Designing a minibinder for a Paenibacillus HigA antidote protein

The target is a HigA-family addiction module antidote protein from Paenibacillus: MSLSNQYKAGVAIPPGETIQEVIEDREITVIQLAKGIELHEELTKGLLTGKVRITPDIANRLEQFLEIGHSFWLNLERNYNETLLRLWDQNMAVNGGEGAE

Our starting binder is: MKSLKEKIYEELGDFFREKAAKVENPELVRIFQRRVYRFLDEEIEEIDDDDEDDEEKLEELLAEHKEYIQQLFSQFPDEQ

This is the structural model for those sequences.
């Protein structure tokens, strides 16, 4: 059992960080993003912070505005959730053997 | 003579370029490359340059980052 691996295996990057990097590189503000994808600012901020998941509708809106395919955005969301589940399984196995629930 | 760190960067760089060659989005490739090398730089700083025969650590580091690179590029659709 390795204590060092419990916290370093946690490279689970929310899809919102990828959105953030794209708009930062393009010098697009959060307000411009919200207008471009036709969502309220609070919902848009939730996407960027990972509090709001990428639905198929949001993925299509991102595709139309950013010209990055909706399947990419949906795959980001799916891979993020799968990574979270893997990390939780690893953490449960290391931290006490409660077993997978 | 290549150091342990140089071998890691060389192998992961080759692996990244191999996966990136199949993708027609240089913007996302640049973002992924920046992210991968940031993580690699952080973990490499934790490895002593003096060779301690830590082949197991090297293999784990390589496998871990190769898996991460595979995950990043799996997000691109195969047929679009």
């Amino acid at each position: 059992m390795s204590l060092s691996n419990q916290y370093k295996a946690g490279v689970a990057i929310p899809p919102g960080e990828t959105i953030q990097e794209v708009i930062e590189d393009r010098e697009i503000t959060v307000i411009q993003l919200a207008k471009g994808i036709e969502l309220h600012e609070e919902l848009t901020k939730g996407l960027l912070t990972g509090k709001v998941r990428i639905t198929p509708d949001i993925a299509n809106r991102l595709e139309q505005f950013l010209e990055i395919g909706h399947s990419f955005w949906l795959n980001l969301e799916r891979n993020y959730n799968e990574t979270l589940l893997r990390l939780w399984d690893q953490n449960m196995a290391v931290n006490g053997g409660e077993g997978a629930e | 003579m290549k150091s342990l760190k140089e071998k890691i960067y060389e192998e992961l760089g080759d692996f990244f370029r191999e996966k990136a060659a199949k993708v027609e989005n240089p913007e996302l490739v640049r973002i992924f490359q920046r992210r991968v090398y940031r993580f690699l730089d952080e973990e490499i700083e934790e490895i002593d340059d003096d060779d301690e025969d830590d082949e197991e650590k090297l293999e784990e580091l390589l496998a871990e980052h190769k898996e991460y690179i595979q995950q990043l590029f799996s997000q691109f659709p195969d047929e679009q």

Every structure and outcome here is a computed prediction, with no experiment behind it.

Trial 1. We swap the binder's phenylalanine 39 to tyrosine and phenylalanine 76 to serine, which rest against target Ile13 and Phe72, respectively. This binder is predicted to bind less tightly, so the starting design remains our best so far, the parent sequence. The binder shifts, Tyr39 meets target Tyr7, and little Ser76 loses Phe72, probably giving up useful hydrophobic contact.

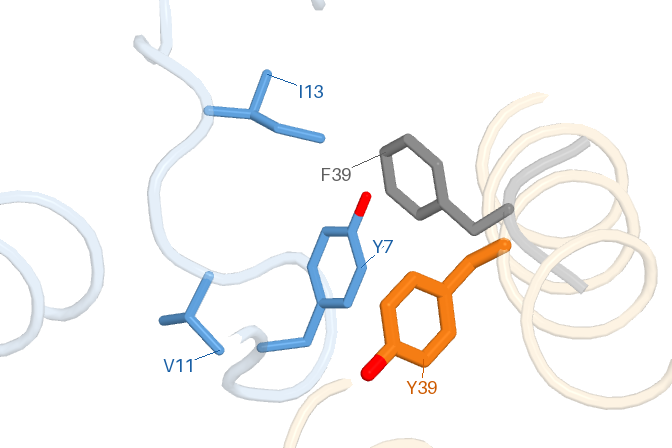
Phenylalanine 39 to tyrosine, with the old side chain gray, the new one orange, and target Tyr7, Val11 and Ile13 blue. Only one of the repeated predictions is pictured each time, with dashes for its possible hydrogen bonds; only those that persist from model to model count as bonds in the text.

Trial 2. Next come isoleucine 31 to tyrosine and arginine 34 to alanine, in the binder's second helix. Ile31 touches target Glu21 and Val22, while Arg34 forms salt bridges with target Glu21 and Asp25. The predicted verdict is a heavy loss. No reliable placement emerges; crowding by tyrosine or the missing positive charge could be responsible.

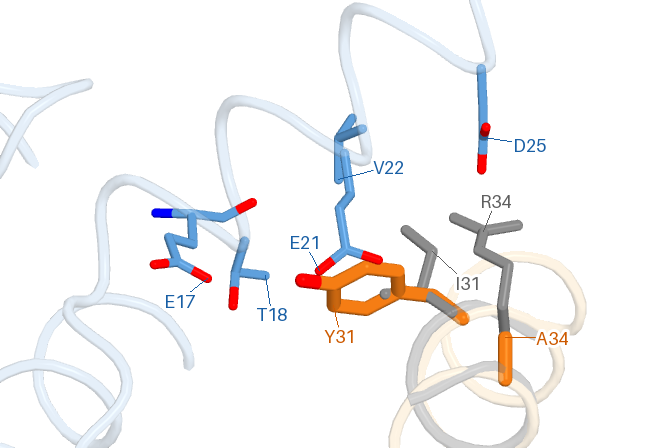
Isoleucine 31 to tyrosine and arginine 34 to alanine, overlaid on the parent's pose near target Glu21, Val22 and Asp25.

Trial 3. We swap glutamate 27 to methionine and tyrosine 68 to phenylalanine. Glu27 pairs with target Arg26, and Tyr68 grazes target Ile13. Against the parent sequence, this variant ranks far lower for predicted binding. Met27 lies against target Val22, Asp25, Arg26 and Ile68, and Phe68 against Ile13. That packing apparently cannot replace the lost salt bridges, Glu27's own and binder Arg34's to target Glu21.

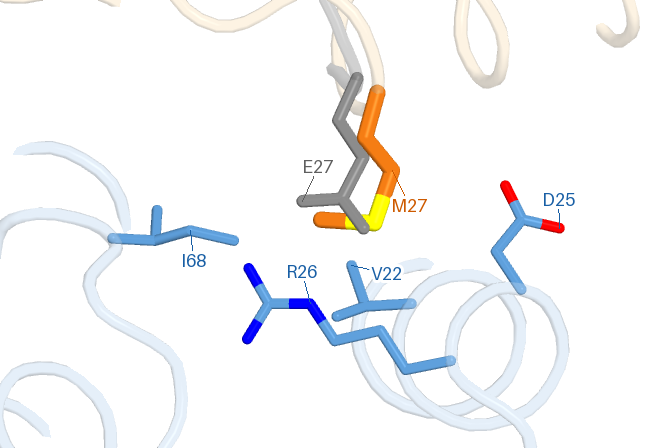
Glutamate 27 to methionine, with target Val22, Asp25, Arg26 and Ile68.

Trial 4. Now we try asparagine 25 to serine, glutamate 27 to leucine and arginine 34 to glutamine. Asn25 brushes target Ile68, and the other two make the salt bridges we have met. Modelled engagement fades sharply. Leu27 touches target Asp25 and Arg26, while Ser25 and Gln34 find no lasting partner. Neutralizing both charges is the likely cost.

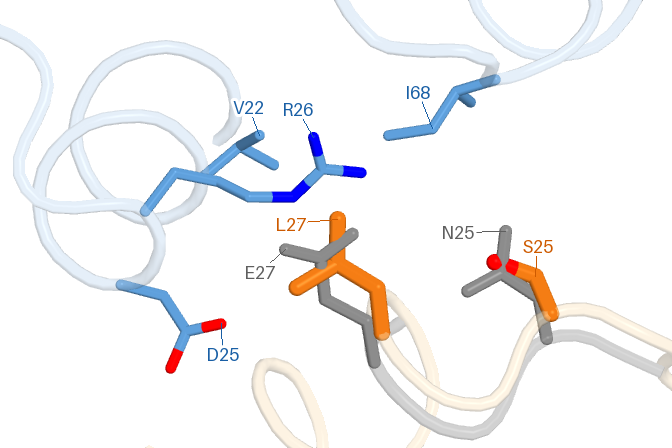
Glutamate 27 to leucine and asparagine 25 to serine, with target Asp25, Arg26 and Ile68.

Trial 5. We swap leucine 28 to asparagine, arginine 30 to lysine and arginine 35 to lysine. Leu28 nestles against target Ile68 and Phe72, Arg30 skims target Asp25, and Arg35 touches target Ile13, hydrogen-bonds to Thr18 and pairs with Glu21. The combination is predicted to be very detrimental. The binder has no dependable position, perhaps because polar asparagine suits Leu28's hydrophobic patch poorly.

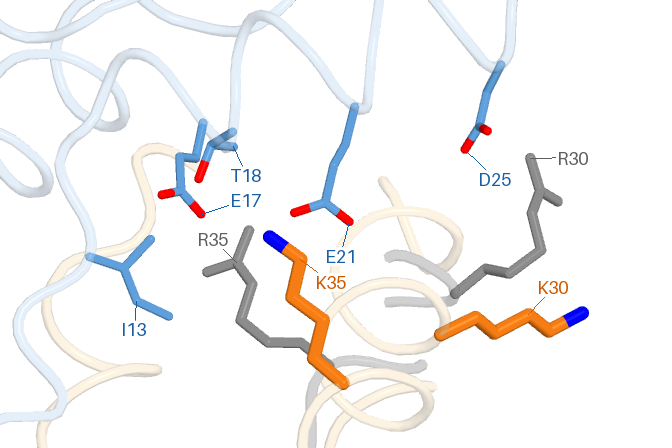
Arginine 35 to lysine and arginine 30 to lysine, overlaid on the parent's pose near target Thr18, Glu21 and Asp25.

Trial 6. We pair glutamate 27 to leucine with glutamine 75 to methionine. Glu27 bridges to target Arg26; Gln75, in the third helix, lies against target Phe72, Asn75 and Leu76, with a backbone hydrogen bond to Asn75. We expect this binder to hold less tightly. Met75 adds target Asn79, and Leu27 touches target Val22, Asp25 and Arg26, but the two salt bridges lost in trial 3 vanish again, a plausible cause.

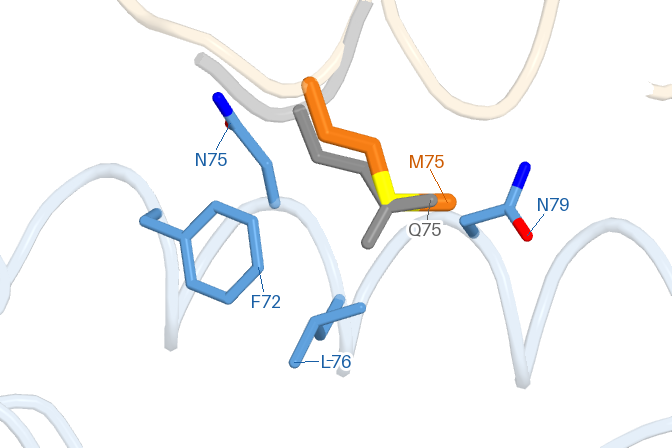
Glutamine 75 to methionine, with target Phe72, Asn75, Leu76 and Asn79.

Trial 7. We swap leucine 28 to isoleucine and phenylalanine 76 to lysine. Both touch target Phe72, and Leu28 also meets target Ile68. The computed verdict is a loss. Ile28 keeps its partners, but the binder moves, and Lys76 leaves Phe72 and takes over Gln75's backbone hydrogen bond to target Asn75. Position 76 seems to favor a nonpolar side chain.

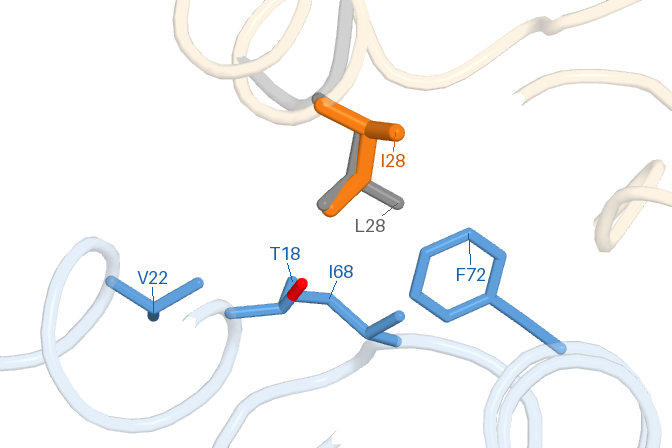
Leucine 28 to isoleucine, with target Thr18, Val22, Ile68 and Phe72.

Trial 8. Here we have arginine 34 to glutamate and phenylalanine 39 to proline, replacing the partner of target Glu21 and Asp25 and a contact with target Ile13. The variant ranks far below the parent sequence in predicted binding. No convincing complex forms. Glutamate would face two like charges, and proline may disrupt the helix.

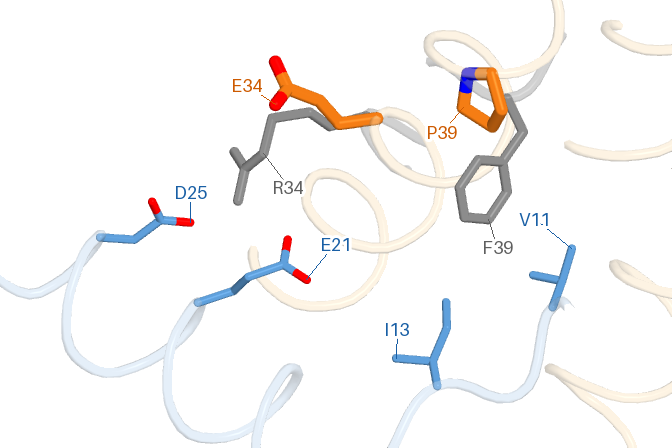
Phenylalanine 39 to proline and arginine 34 to glutamate, overlaid on the parent's pose near target Ile13, Glu21 and Asp25.

Trial 9. We swap glutamate 64 to alanine, glutamine 75 to alanine and phenylalanine 76 to isoleucine. Glu64 has no regular partner, while the other two share target Phe72. Predicted engagement stays about steady, and we keep the parent sequence. Ala64 meets target Tyr7, and Ala75 and Ile76 preserve their predecessors' contacts, suggesting that smaller nonpolar groups suffice.

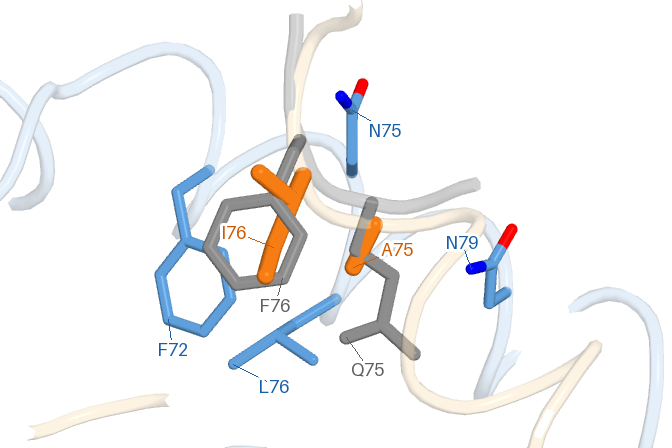
Glutamine 75 to alanine and phenylalanine 76 to isoleucine, with target Phe72, Asn75 and Leu76.

Trial 10. We combine arginine 35 to glutamine with glutamine 75 to alanine. Arg35 contacts target Ile13, Thr18 and Glu21; Gln75 contacts target Phe72, Asn75 and Leu76. The pair is predicted to be beneficial, and both swaps enter the parent sequence. Ala75 retains its contacts, and Gln35 keeps Ile13 and the Thr18 hydrogen bond. Binder Arg38 now bridges to target Glu17 and Glu21, and binder Gln71 gains a backbone hydrogen bond to target Asn79. Removing one arginine may let another reach these acids, though neither swap is tested alone.

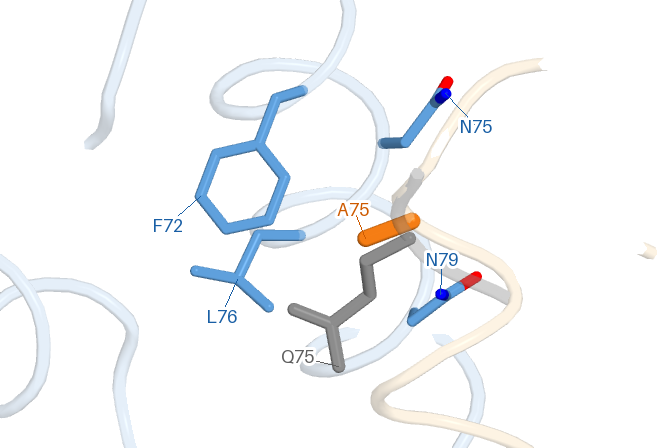
Glutamine 75 to alanine, with target Phe72, Asn75, Leu76 and Asn79.

Trial 11. We swap arginine 34 to serine and leucine 72 to valine. Only Arg34 holds the target, through Glu21 and Asp25. This binder is expected to bind much less tightly. Neither new residue makes lasting contact, and binder Glu27 sits near the like charge of target Asp25. The missing arginine is the likeliest cause, though valine could disturb the binder's fold.

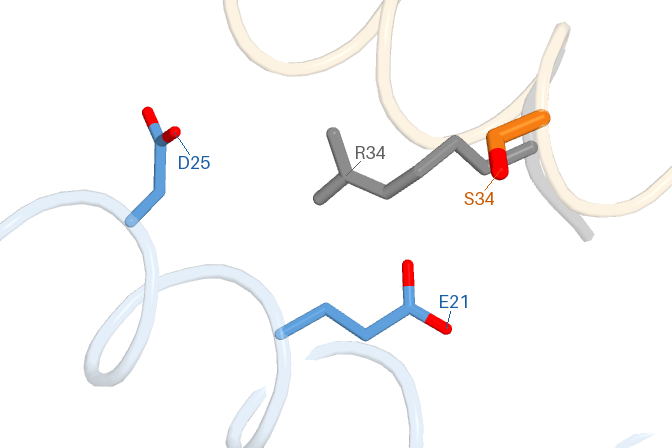
Arginine 34 to serine, with target Glu21 and Asp25.

Trial 12. Next are phenylalanine 39 to histidine and glutamate 67 to glycine. Phe39 now rests on target Gly10 and Val11, and Glu67 pairs with target Arg86. The predicted verdict is roughly neutral, so neither is kept. His39 touches target Ile13 and hydrogen-bonds to target Glu17, as binder Gln35 now does too, perhaps offsetting the salt bridge that glycine cannot make.

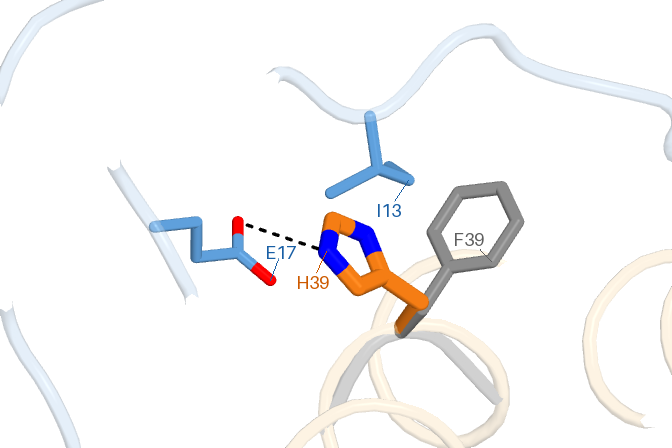
Phenylalanine 39 to histidine near target Ile13 and Glu17, with the old binder overlaid on the new pose.

Trial 13. We swap glutamate 27 to methionine and alanine 75 to arginine. Glu27 holds target Arg26, and Ala75 tucks against target Phe72, Asn75 and Leu76. Predicted binding ranks far below that of the parent sequence. No trustworthy pose appears. Arginine may be too bulky here, but Met27 has already accompanied one large loss.

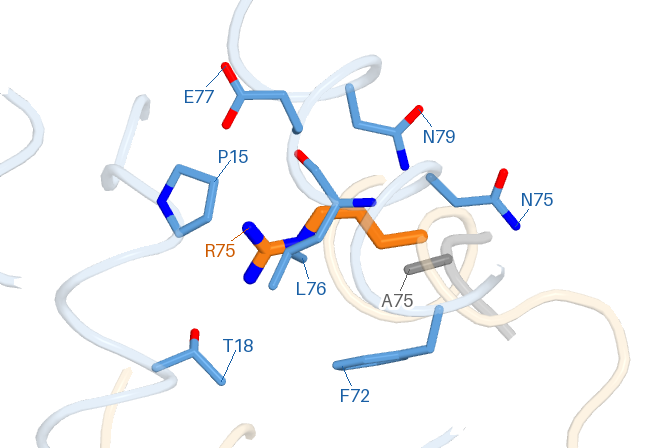
Alanine 75 to arginine, overlaid on the parent's pose near target Phe72, Asn75 and Leu76.

Trial 14. We try phenylalanine 39 to serine, histidine 65 to tyrosine and glutamate 79 to methionine. Only Phe39 has steady partners, target Gly10 and Val11. Modelled engagement strengthens, and all three join the parent sequence. Ser39 and Tyr65 just brush Val11, Met79 has no partner, and binder Glu64 gains target Ala9. These light contacts do not explain the gain.

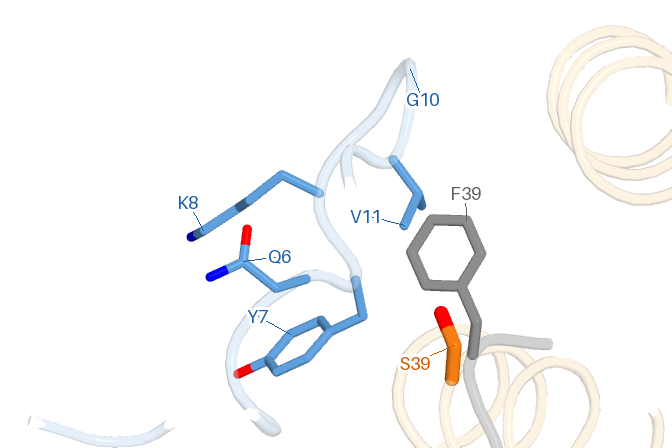
Phenylalanine 39 to serine, with target Lys8, Gly10 and Val11.

Trial 15. We swap lysine 7 to isoleucine and glutamate 46 to glutamine, neither now in regular contact with the target. The pair is predicted to be about neutral, and the parent sequence stands. Binder Glu64 picks up target Val11, but both new residues stay off the interface, probably why little changes.

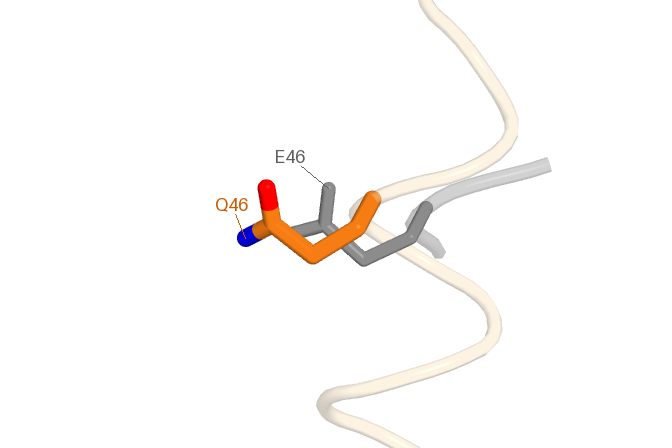
Glutamate 46 to glutamine, with no target residue near enough to draw.

Trial 16. We swap glutamate 27 to valine, glutamine 71 to methionine and phenylalanine 76 to leucine. Glu27 pairs with target Arg26, Gln71 hydrogen-bonds to target Asn79 and Thr83, and Phe76 touches target Phe72. We expect looser binding. Leu76 keeps Phe72 and Met71 gains target Ile13, but the binder shifts. The Arg26 and Thr83 bonds disappear, as does binder Arg38's bridge to target Glu17, which together may explain the drop.

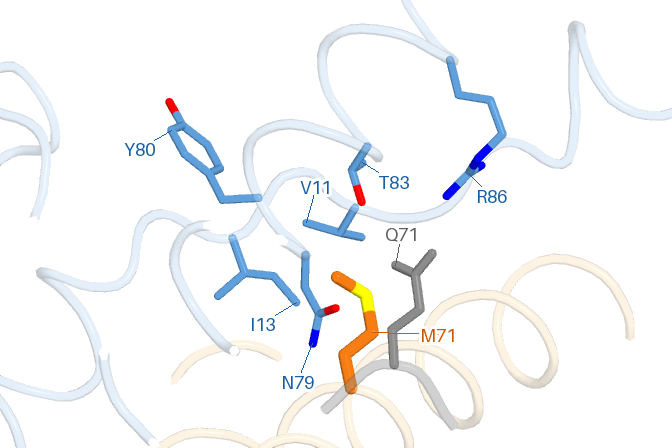
Glutamine 71 to methionine, with target Ile13, Asn79 and Thr83.

Trial 17. Now come leucine 61 to isoleucine, away from target contacts, and phenylalanine 76 to isoleucine, beside target Phe72. The computed verdict is about even, and neither is adopted. Contacts elsewhere rearrange, but Ile76 holds Phe72, again suggesting that an aromatic ring is optional.

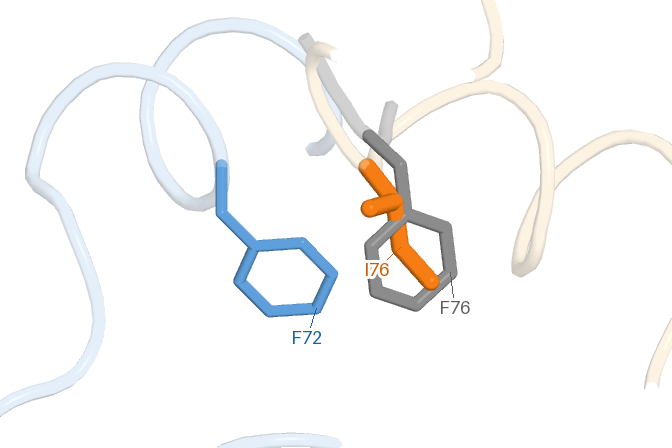
Phenylalanine 76 to isoleucine, with target Phe72.

Trial 18. We swap tyrosine 68 to leucine and serine 74 to glutamate. Tyr68 now lies against target Val11 and Ile13, and Ser74 hydrogen-bonds to target Asn79. The variant ranks above the parent sequence for predicted binding, and both swaps stay. Leu68 keeps both partners, Glu74 only grazes target Asn75 and Asn79, and binder Gln35 gains target Glu17 and Glu21. Leucine may seat the helices better, but we cannot separate the two swaps.

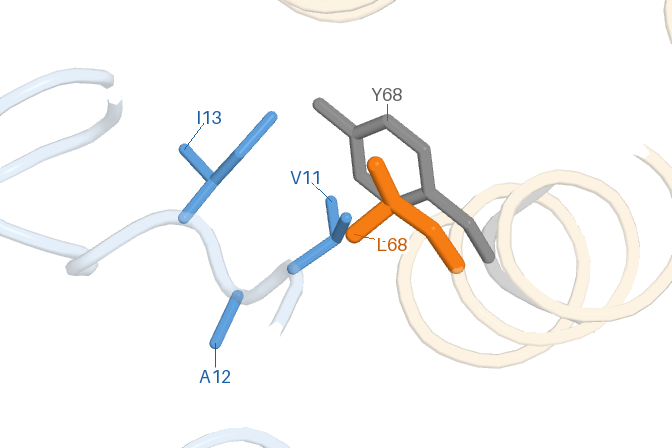
Tyrosine 68 to leucine, with target Val11, Ala12 and Ile13.

This is our best design, carrying the swaps from trials 10, 14 and 18. It has a confidently modelled interface and is predicted to bind far better than the start: MKSLKEKIYEELGDFFREKAAKVENPELVRIFQRQVYRSLDEEIEEIDDDDEDDEEKLEELLAEYKELIQQLFEAFPDMQ

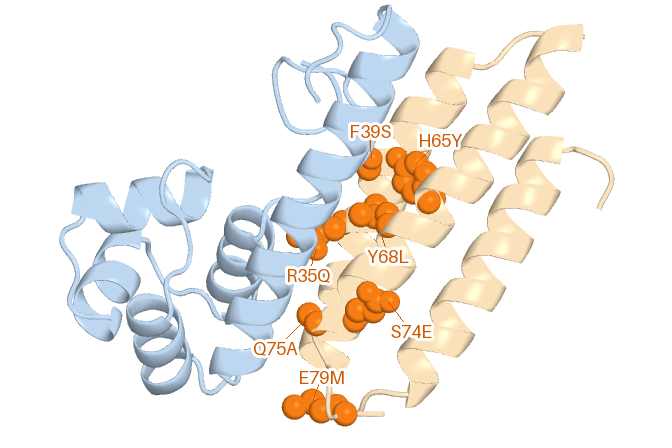
The final complex, target pale blue and binder pale orange, with side chains that differ from the start as orange spheres.

So what does this target want? The predictions favor complementary charges: binder Arg34 and Arg38 facing target Glu17, Glu21 and Asp25, Glu27 facing target Arg26, and Glu67 facing target Arg86. They favor hydrophobic binder residues at 28, 32 and 76 around target Phe72, Ile31 against target Val22, and Leu68 against target Val11 and Ile13. Small Ala75 fits against target Phe72, Asn75 and Leu76, while binder Gln35 and Gln71 hydrogen-bond to target Thr18 and Asn79.

Above all, they argue against replacing binder Glu27 or Arg34: every such variant loses ground, although each carries other swaps. More tentatively, they disfavor polar residues at binder positions 28 and 76, bulky ones at 31 and 75, and proline in the second helix.